The binder covers a surface of the YdhG-like domain-containing protein where several strands meet two loops, one presenting a tyrosine and the other a pair of lysines.

Target sequence: MNEIDQYIQNYTDEVQNLLKQVRNLIRELAPGAEECLTYGIPTFKTHVKTLVHFGAFKKHLGFYATPSGHEAFADELSKYKQGKGSVQFPLNKPLPFDLIRRMVAFRVNENQARAK

Starting nanobody (VHH): QLQLVESGGGLVQAGGSMRLSCAASGSISLDVIGWHRQAPGKQRELVAAILGDATQYDDSVKGRFTISRDNTKNTVYLQMNSLKVEDTAVYYCARKEDPSADDWDYWGQGTQVTVSS

This is the structural model for those sequences.
């Protein structure tokens, strides 16, 4: 059981299911990525660099795909509360899994391009 | 422009308790907030960090220090219990928007904590 498995177990069954869906989505796009916790939240790394972070909070899922990742999707992210390299997806609404998938894919390509 | 102001430092006897506050001039609800300290002759080190409700602690303070936040007041706290002389340092509050960044974006001015034996 890795650190992210232990993190997920601390939440309600409904939130655990959402967290597992996000993790599985990332595993599909970045097989073999390193999984750890940074600042107490799930973190994925490829090529020794941070790929994304995510975490559950009281009323939202926090998603962190670096400033370049968020800028690449700025129009689609404009309806969410966000900072430079962070976005809040409300838990009382369906998570935008298609958008999350596309952001992760962008970051996978970005990290791979920078590694060569 | 965001500003961070630390308060609550001072002189305390070993074994005692103290609570530091870090008041922000704007919202920090999306940010990583970290308490750092710099003891005389040492490099600044991260002591505790908080992102939402998630927390991380340096091993030297686990079980003694607790970081928390009140987003309605834009304030982060560091409750320090069972203080030791080794905890003597200037304590700084810092913030960054991107957990992956190497550097912290904003720093407070620091507040001195002195633990006497």
């Amino acid at each position: 059981m890795n650190e992210i498995d232990q993190y997920i177990q601390n939440y309600t069954d409904e939130v655990q299911n959402l967290l597992k869906q996000v993790r599985n989505l990332i595993r599909e796009l970045a097989p073999g990525a390193e999984e750890c916790l940074t600042y107490g939240i799930p973190t994925f790394k490829t090529h020794v660099k941070t790929l994304v972070h995510f975490g559950a909070f009281k009323k939202h899922l926090g998603f962190y795909a670096t400033p370049s990742g968020h800028e690449a999707f700025a129009d689609e992210l404009s309806k969410y509360k966000q900072g430079k390299g962070s976005v809040q997806f409300p838990l009382n609404k369906p998570l935008p899994f298609d958008l999350i998938r596309r952001m992760v894919a962008f970051r996978v390509n970005e990290n791979q391009a920078r590694a060569k | 422009q965001l500003q961070l102001v630390e308060s609550g430092g001072g002189l305390v006897q070993a074994g005692g308790s103290m609570r530091l506050s870090c008041a922000a001039s704007g919202s920090i609800s999306l940010d990583v907030i970290g308490w750092h300290r710099q003891a005389p002759g040492k490099q600044r080190e991260l002591v505790a960090a908080i992102l939402g409700d998630a927390t991380q602690y340096d091993d030297s303070v686990k079980g003694r220090f607790t970081i928390s936040r009140d987003n309605t007041k834009n304030t982060v706290y560091l409750q320090m219990n069972s203080l030791k002389v080794e905890d003597t340092a200037v304590y700084y509050c810092a913030r960054k928007e991107d957990p992956s960044a190497d550097d912290w974006d904003y720093w407070g001015q620091g507040t001195q904590v002195t633990v006497s034996s």

Target Y39 touches all three binding loops (CDRs). Target I41, H53 and Y64 offer further contacts on the strands, while the K81–K84 loop meets CDR1 and CDR3. Numbering is sequential along each chain, not an antibody scheme, and all mutations are in the binder. Structures and outcomes alike are computed, not measured.

## Variant 1

V32->Y enlarges a CDR1 contact with target Y39, and G52->M adds a CDR2 side chain where glycine grazes target F57. The modelled interface deteriorates sharply. No reliable pose emerges, so neither mutation can be singled out.

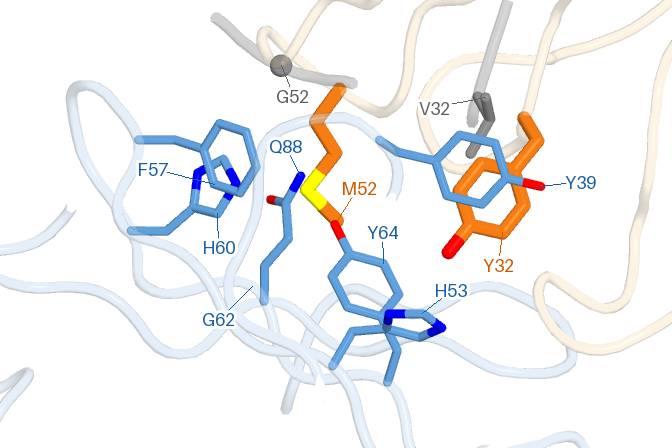
G52->M and V32->Y (old side chains gray, new ones orange) with target Y39, F57 and Y64 (blue). Each close-up shows one of several predicted models, with close polar atoms joined by dashes; the text goes by what most predictions agree on, which may be fewer bonds.

## Variant 2

L30->M changes a CDR1 residue touching target K81, Q82 and Q88. L51->I reshapes a CDR2 contact with target I41 and Y64, and E97->L replaces a CDR3 glutamate against target K84. The modelled interface improves, and this becomes the parent sequence.

M30 lies against target F57, Y64 and Q88, its backbone hydrogen-bonding to Y64. I51 adds target Y39 and F57, and binder W104 also reaches Y39. Broader aromatic packing may outweigh the lost hydrogen bond between binder S29 and target K81.

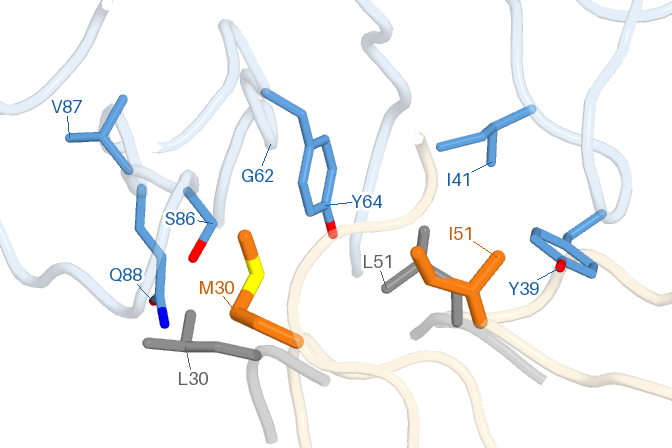
L30->M and L51->I with target Y39, I41, Y64 and Q88.

## Variant 3

M30->L restores leucine beside target Y64, A49->L enlarges a CDR2 contact with target Y39, and P99->K replaces a CDR3 proline against target Y39, H53 and Y64. A large deterioration follows, leaving no dependable pose. Crowding or a buried lysine charge could be responsible.

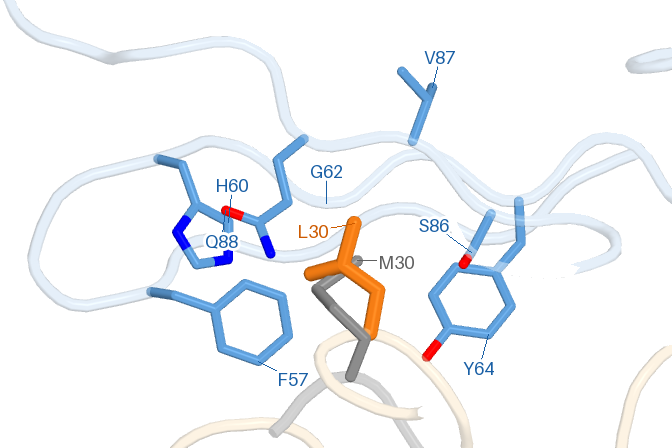
M30->L with target F57, Y64 and Q88.

## Variant 4

In CDR1, S29->Q lengthens a residue skimming target F57 and Q88, while M30->I alters one packed against both and Y64. The modelled interface deteriorates. Q29 only brushes target F57 and H60, and I30 keeps methionine's contacts while adding target S86 and V87, so the contacts leave the decline unexplained.

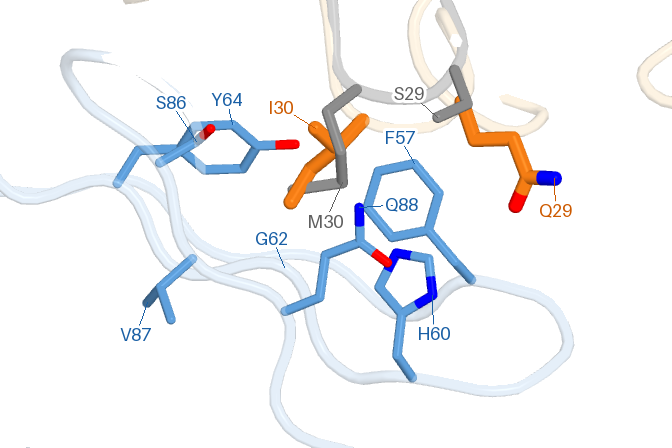
M30->I and S29->Q with target F57, H60, Y64 and Q88.

## Variant 5

V32->L and, in CDR2, Q56->N alter two partners of target Y39, while A54->Q enlarges the residue against target G40. The result is a poorer modelled interface. All three keep their contacts, but binder I51, K96 and W104 stop packing against Y39, suggesting a disturbed fit around that ring.

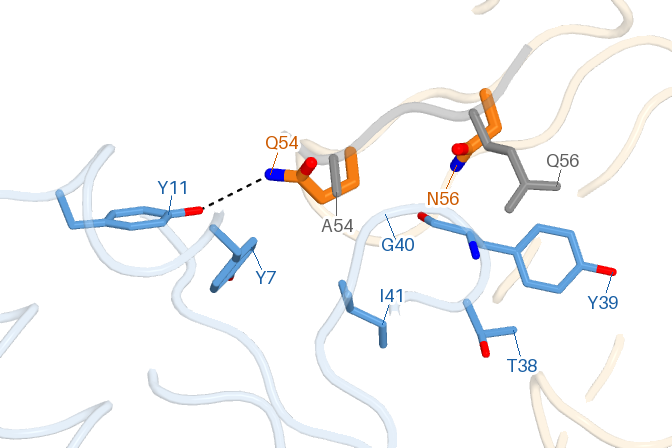
A54->Q and Q56->N with target T38, Y39 and G40.

## Variant 6

P99->T and W104->M replace two CDR3 rings touching target Y39. The modelled interface deteriorates severely, and the binder cannot be placed with confidence. A hydroxyl among aromatic residues or the loss of tryptophan's broad face may contribute.

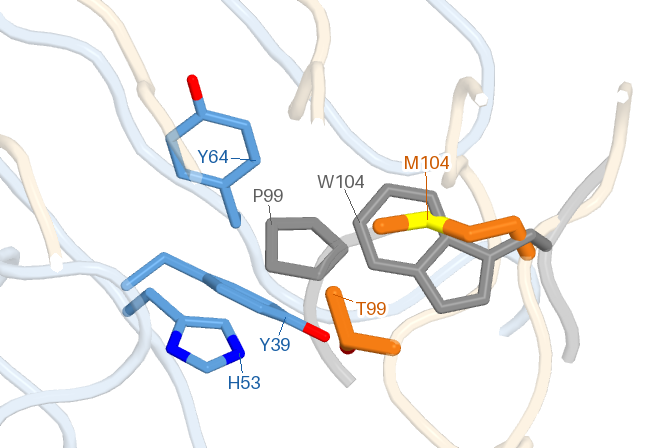
P99->T and W104->M, laid onto the parent's pose, with target Y39, H53 and Y64.

## Variant 7

M30->L and I51->L restore the starting residues at two contacts with target Y64, and K96->A removes a CDR3 side chain hydrogen-bonded to target Y39. The deterioration is large, with no reliable pose. Since both leucines allow a pose in the starting design, losing K96 is the likelier cause.

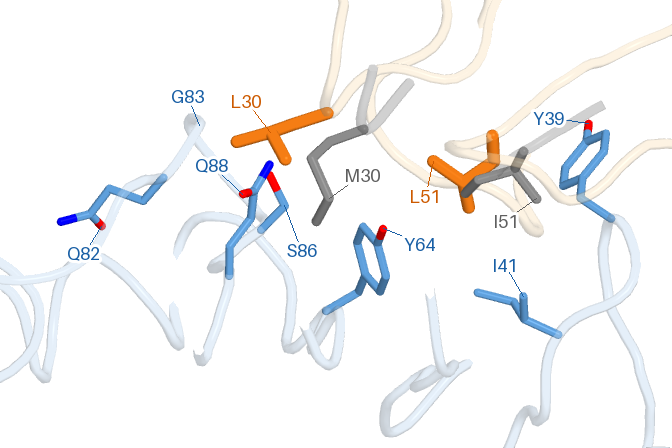
M30->L and I51->L with target Y39, I41, Y64 and Q88.

## Variant 8

M30->G and I51->L change two residues resting against target F57 and Y64. The modelled interface deteriorates markedly. G30 merely grazes target Y64 and S86, neither position reaches F57, and binder K96 loses its packing against target Y39. Thinner hydrophobic coverage is a plausible cause.

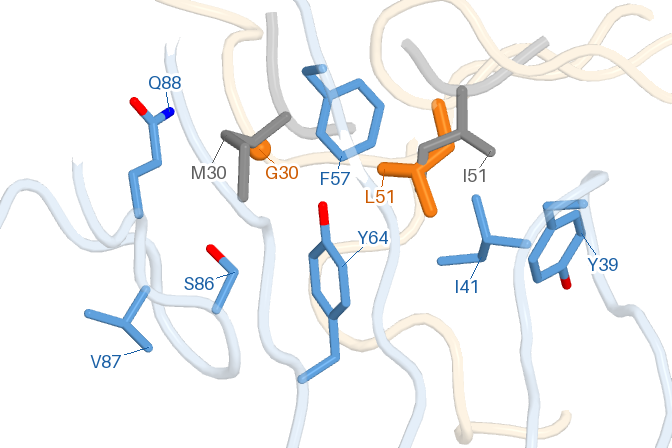
I51->L and M30->G with target I41, F57 and Y64.

## Variant 9

S29->D adds charge near target Q88, M30->G removes a side chain from target F57 and Y64, and W104->F shrinks a partner of target Y39. The modelled interface becomes much worse. D29 and G30 make only glancing contacts, F104 has no stable partner, and binder I51, A54 and P99 each lose packing, suggesting widespread loosening.

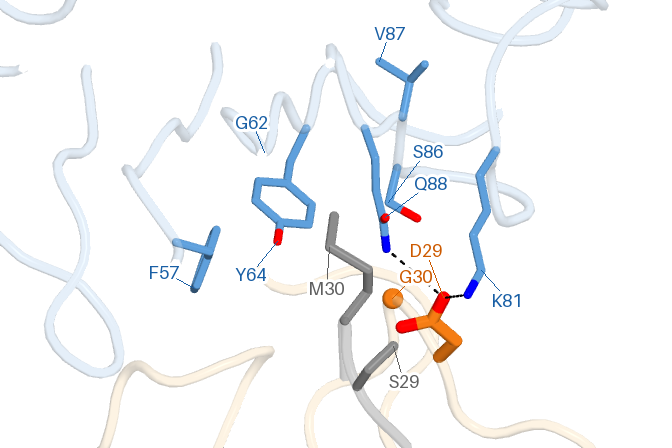
M30->G and S29->D with target F57, Y64, K81 and Q88.

## Variant 10

P99->Y enlarges the residue against target Y39, H53 and Y64. S100->I replaces its neighbour, which touches target T50 and hydrogen-bonds to H53 through its backbone. The modelled interface deteriorates steeply. No trustworthy pose remains, perhaps because this part of CDR3 lacks room for both larger side chains.

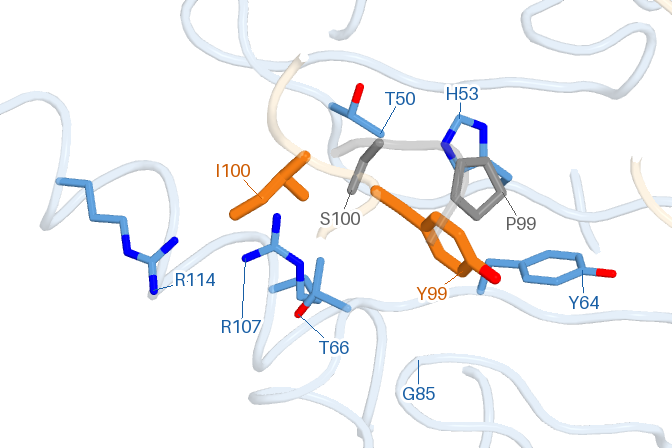
P99->Y and S100->I with target T50, H53 and Y64.

## Variant 11

M30->Y and G52->F introduce rings at positions near target F57, while W104->F trims the contact with target Y39. A large deterioration results. F52 meets target F57, H60 and Q88, but Y30 shifts to target Q82 and G83, F104 disengages, and binder A54 leaves target G40. These losses may outweigh the new packing.

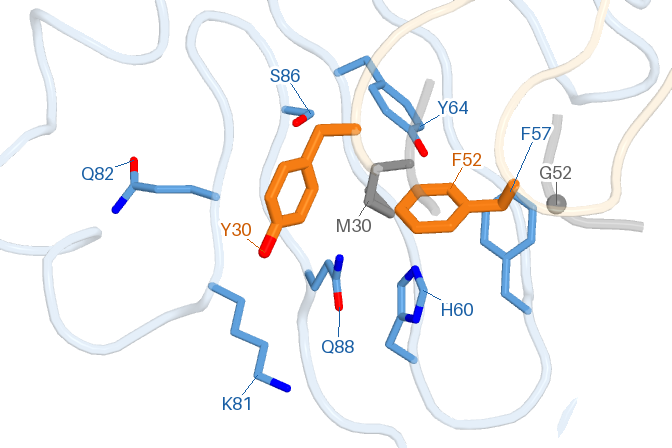
M30->Y and G52->F with target F57, H60, Q82 and Q88.

## Variant 12

D53->L changes a CDR2 residue with no stable contact, and W104->R replaces the ring against target Y39. The modelled interface deteriorates greatly. Although L53 reaches target Y11, A56 and F57, R104 sits near target K84, probably trading aromatic packing for charge repulsion.

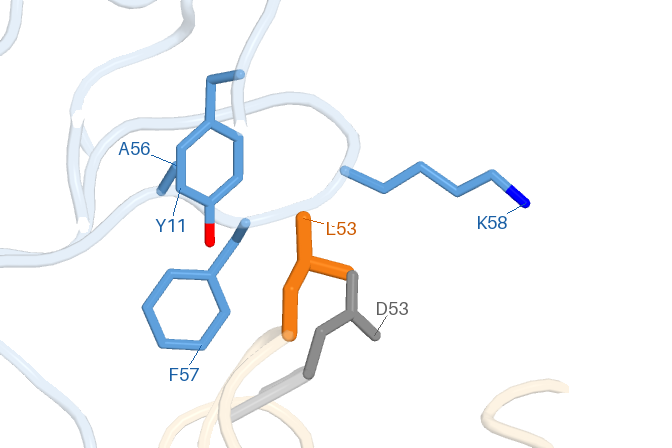
D53->L with target Y11, A56 and F57.

## Variant 13

V32->L, I51->W and W104->L alter one partner of target Y39 in each CDR. The modelled interface is far poorer, and its pose is uncertain. Tryptophan may be too bulky for position 51, though its effect is not isolated.

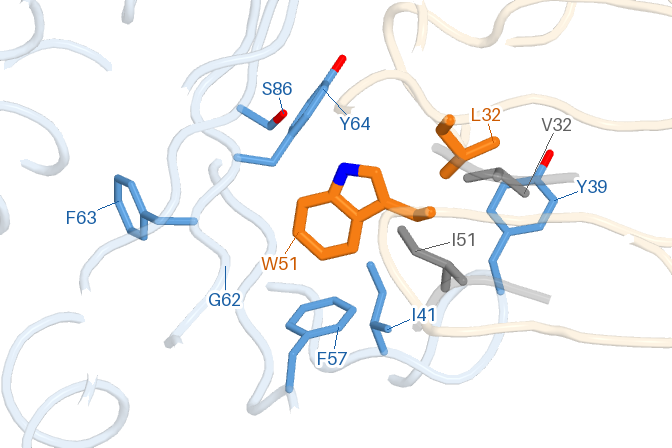
I51->W and V32->L with target Y39, I41, F57 and Y64.

## Variant 14

G52->E adds an acidic side chain where glycine skims target F57, and P99->V replaces the proline against target Y39, H53 and Y64. The modelled interface improves, making this the new parent sequence.

E52 lies along F57 and hydrogen-bonds to target H60 and Q88, while the compact V99 preserves proline's contacts. Binder M30 moves from target F57 and Y64 to K81, Q82 and G83. The new hydrogen bonds plausibly help, but the two mutations' effects cannot be separated.

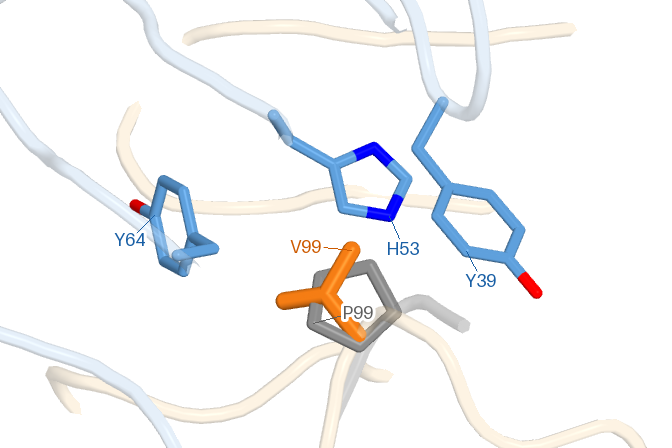
P99->V with target Y39, H53 and Y64.

## Variant 15

Q56->I removes an amide hydrogen-bonded to the backbone of target Y39, and L97->F enlarges the contact with target K84. The modelled interface deteriorates strongly. F97 adds target P67, but I56 cannot make the amide's bond, binder S100 loses its bond to target H53, and binder A54 leaves target G40. The missing hydrogen bonds may dominate.

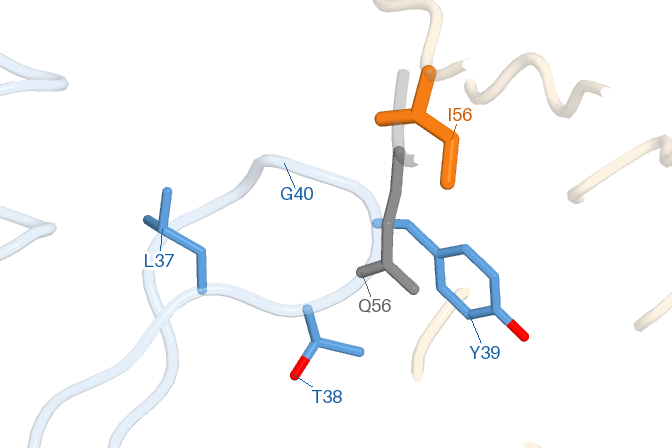
Q56->I with target T38, Y39 and G40.

## Variant 16

M30->G removes packing against target K81–G83, S86 and Q88, and L97->E restores glutamate against target K84. The modelled interface is essentially unchanged, and the parent sequence stays.

E97 still touches K84, while G30 makes little contact. Binder S29 gains a hydrogen bond to Q88, but binder E52 loses its hydrogen bonds and W104 leaves target Y39. The contacts do not explain why this is tolerated.

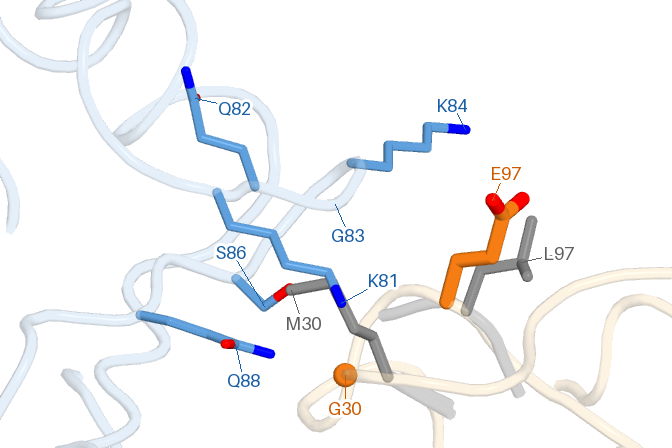
M30->G and L97->E with target K81, Q82, K84 and Q88.

## What the target asks of a binder

The best design is variant 14, which carries L30->M, L51->I, G52->E, E97->L and P99->V. Its interface is confidently predicted and greatly improved over the starting model.

Final sequence: QLQLVESGGGLVQAGGSMRLSCAASGSISMDVIGWHRQAPGKQRELVAAIIEDATQYDDSVKGRFTISRDNTKNTVYLQMNSLKVEDTAVYYCARKLDVSADDWDYWGQGTQVTVSS

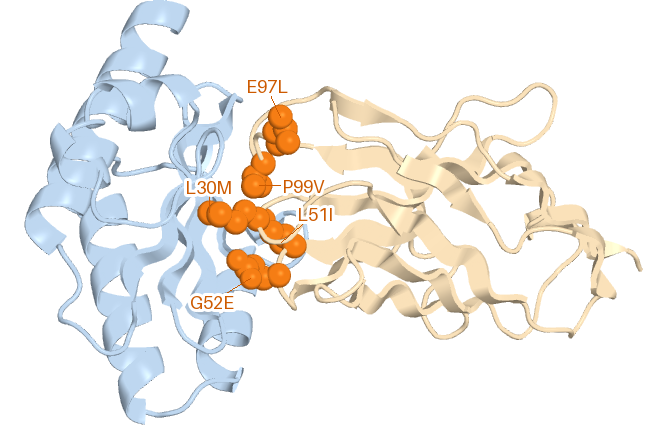
The final complex, with the target pale blue, the binder pale orange and side chains differing from the start as orange spheres.

The predictions favor surrounding target Y39 with compact nonpolar residues at binder positions 32, 49 and 99, tryptophan at 104, and hydrogen bonds from Q56 and K96. Along the strands, they favor binder I51 against target I41 and Y64, binder E52 reaching target H60 and Q88, and a small polar residue at 100 beside target H53. Binder M30 and L97 cover the target's lysine-bearing loop, but appear dispensable as a pair once E52 and V99 are present.

The models argue against bulk at 32, 51 or 99, positive charge near target K84, and removing the hydrogen bonds to target Y39. Because every variant combines mutations, these preferences for single positions remain inferences.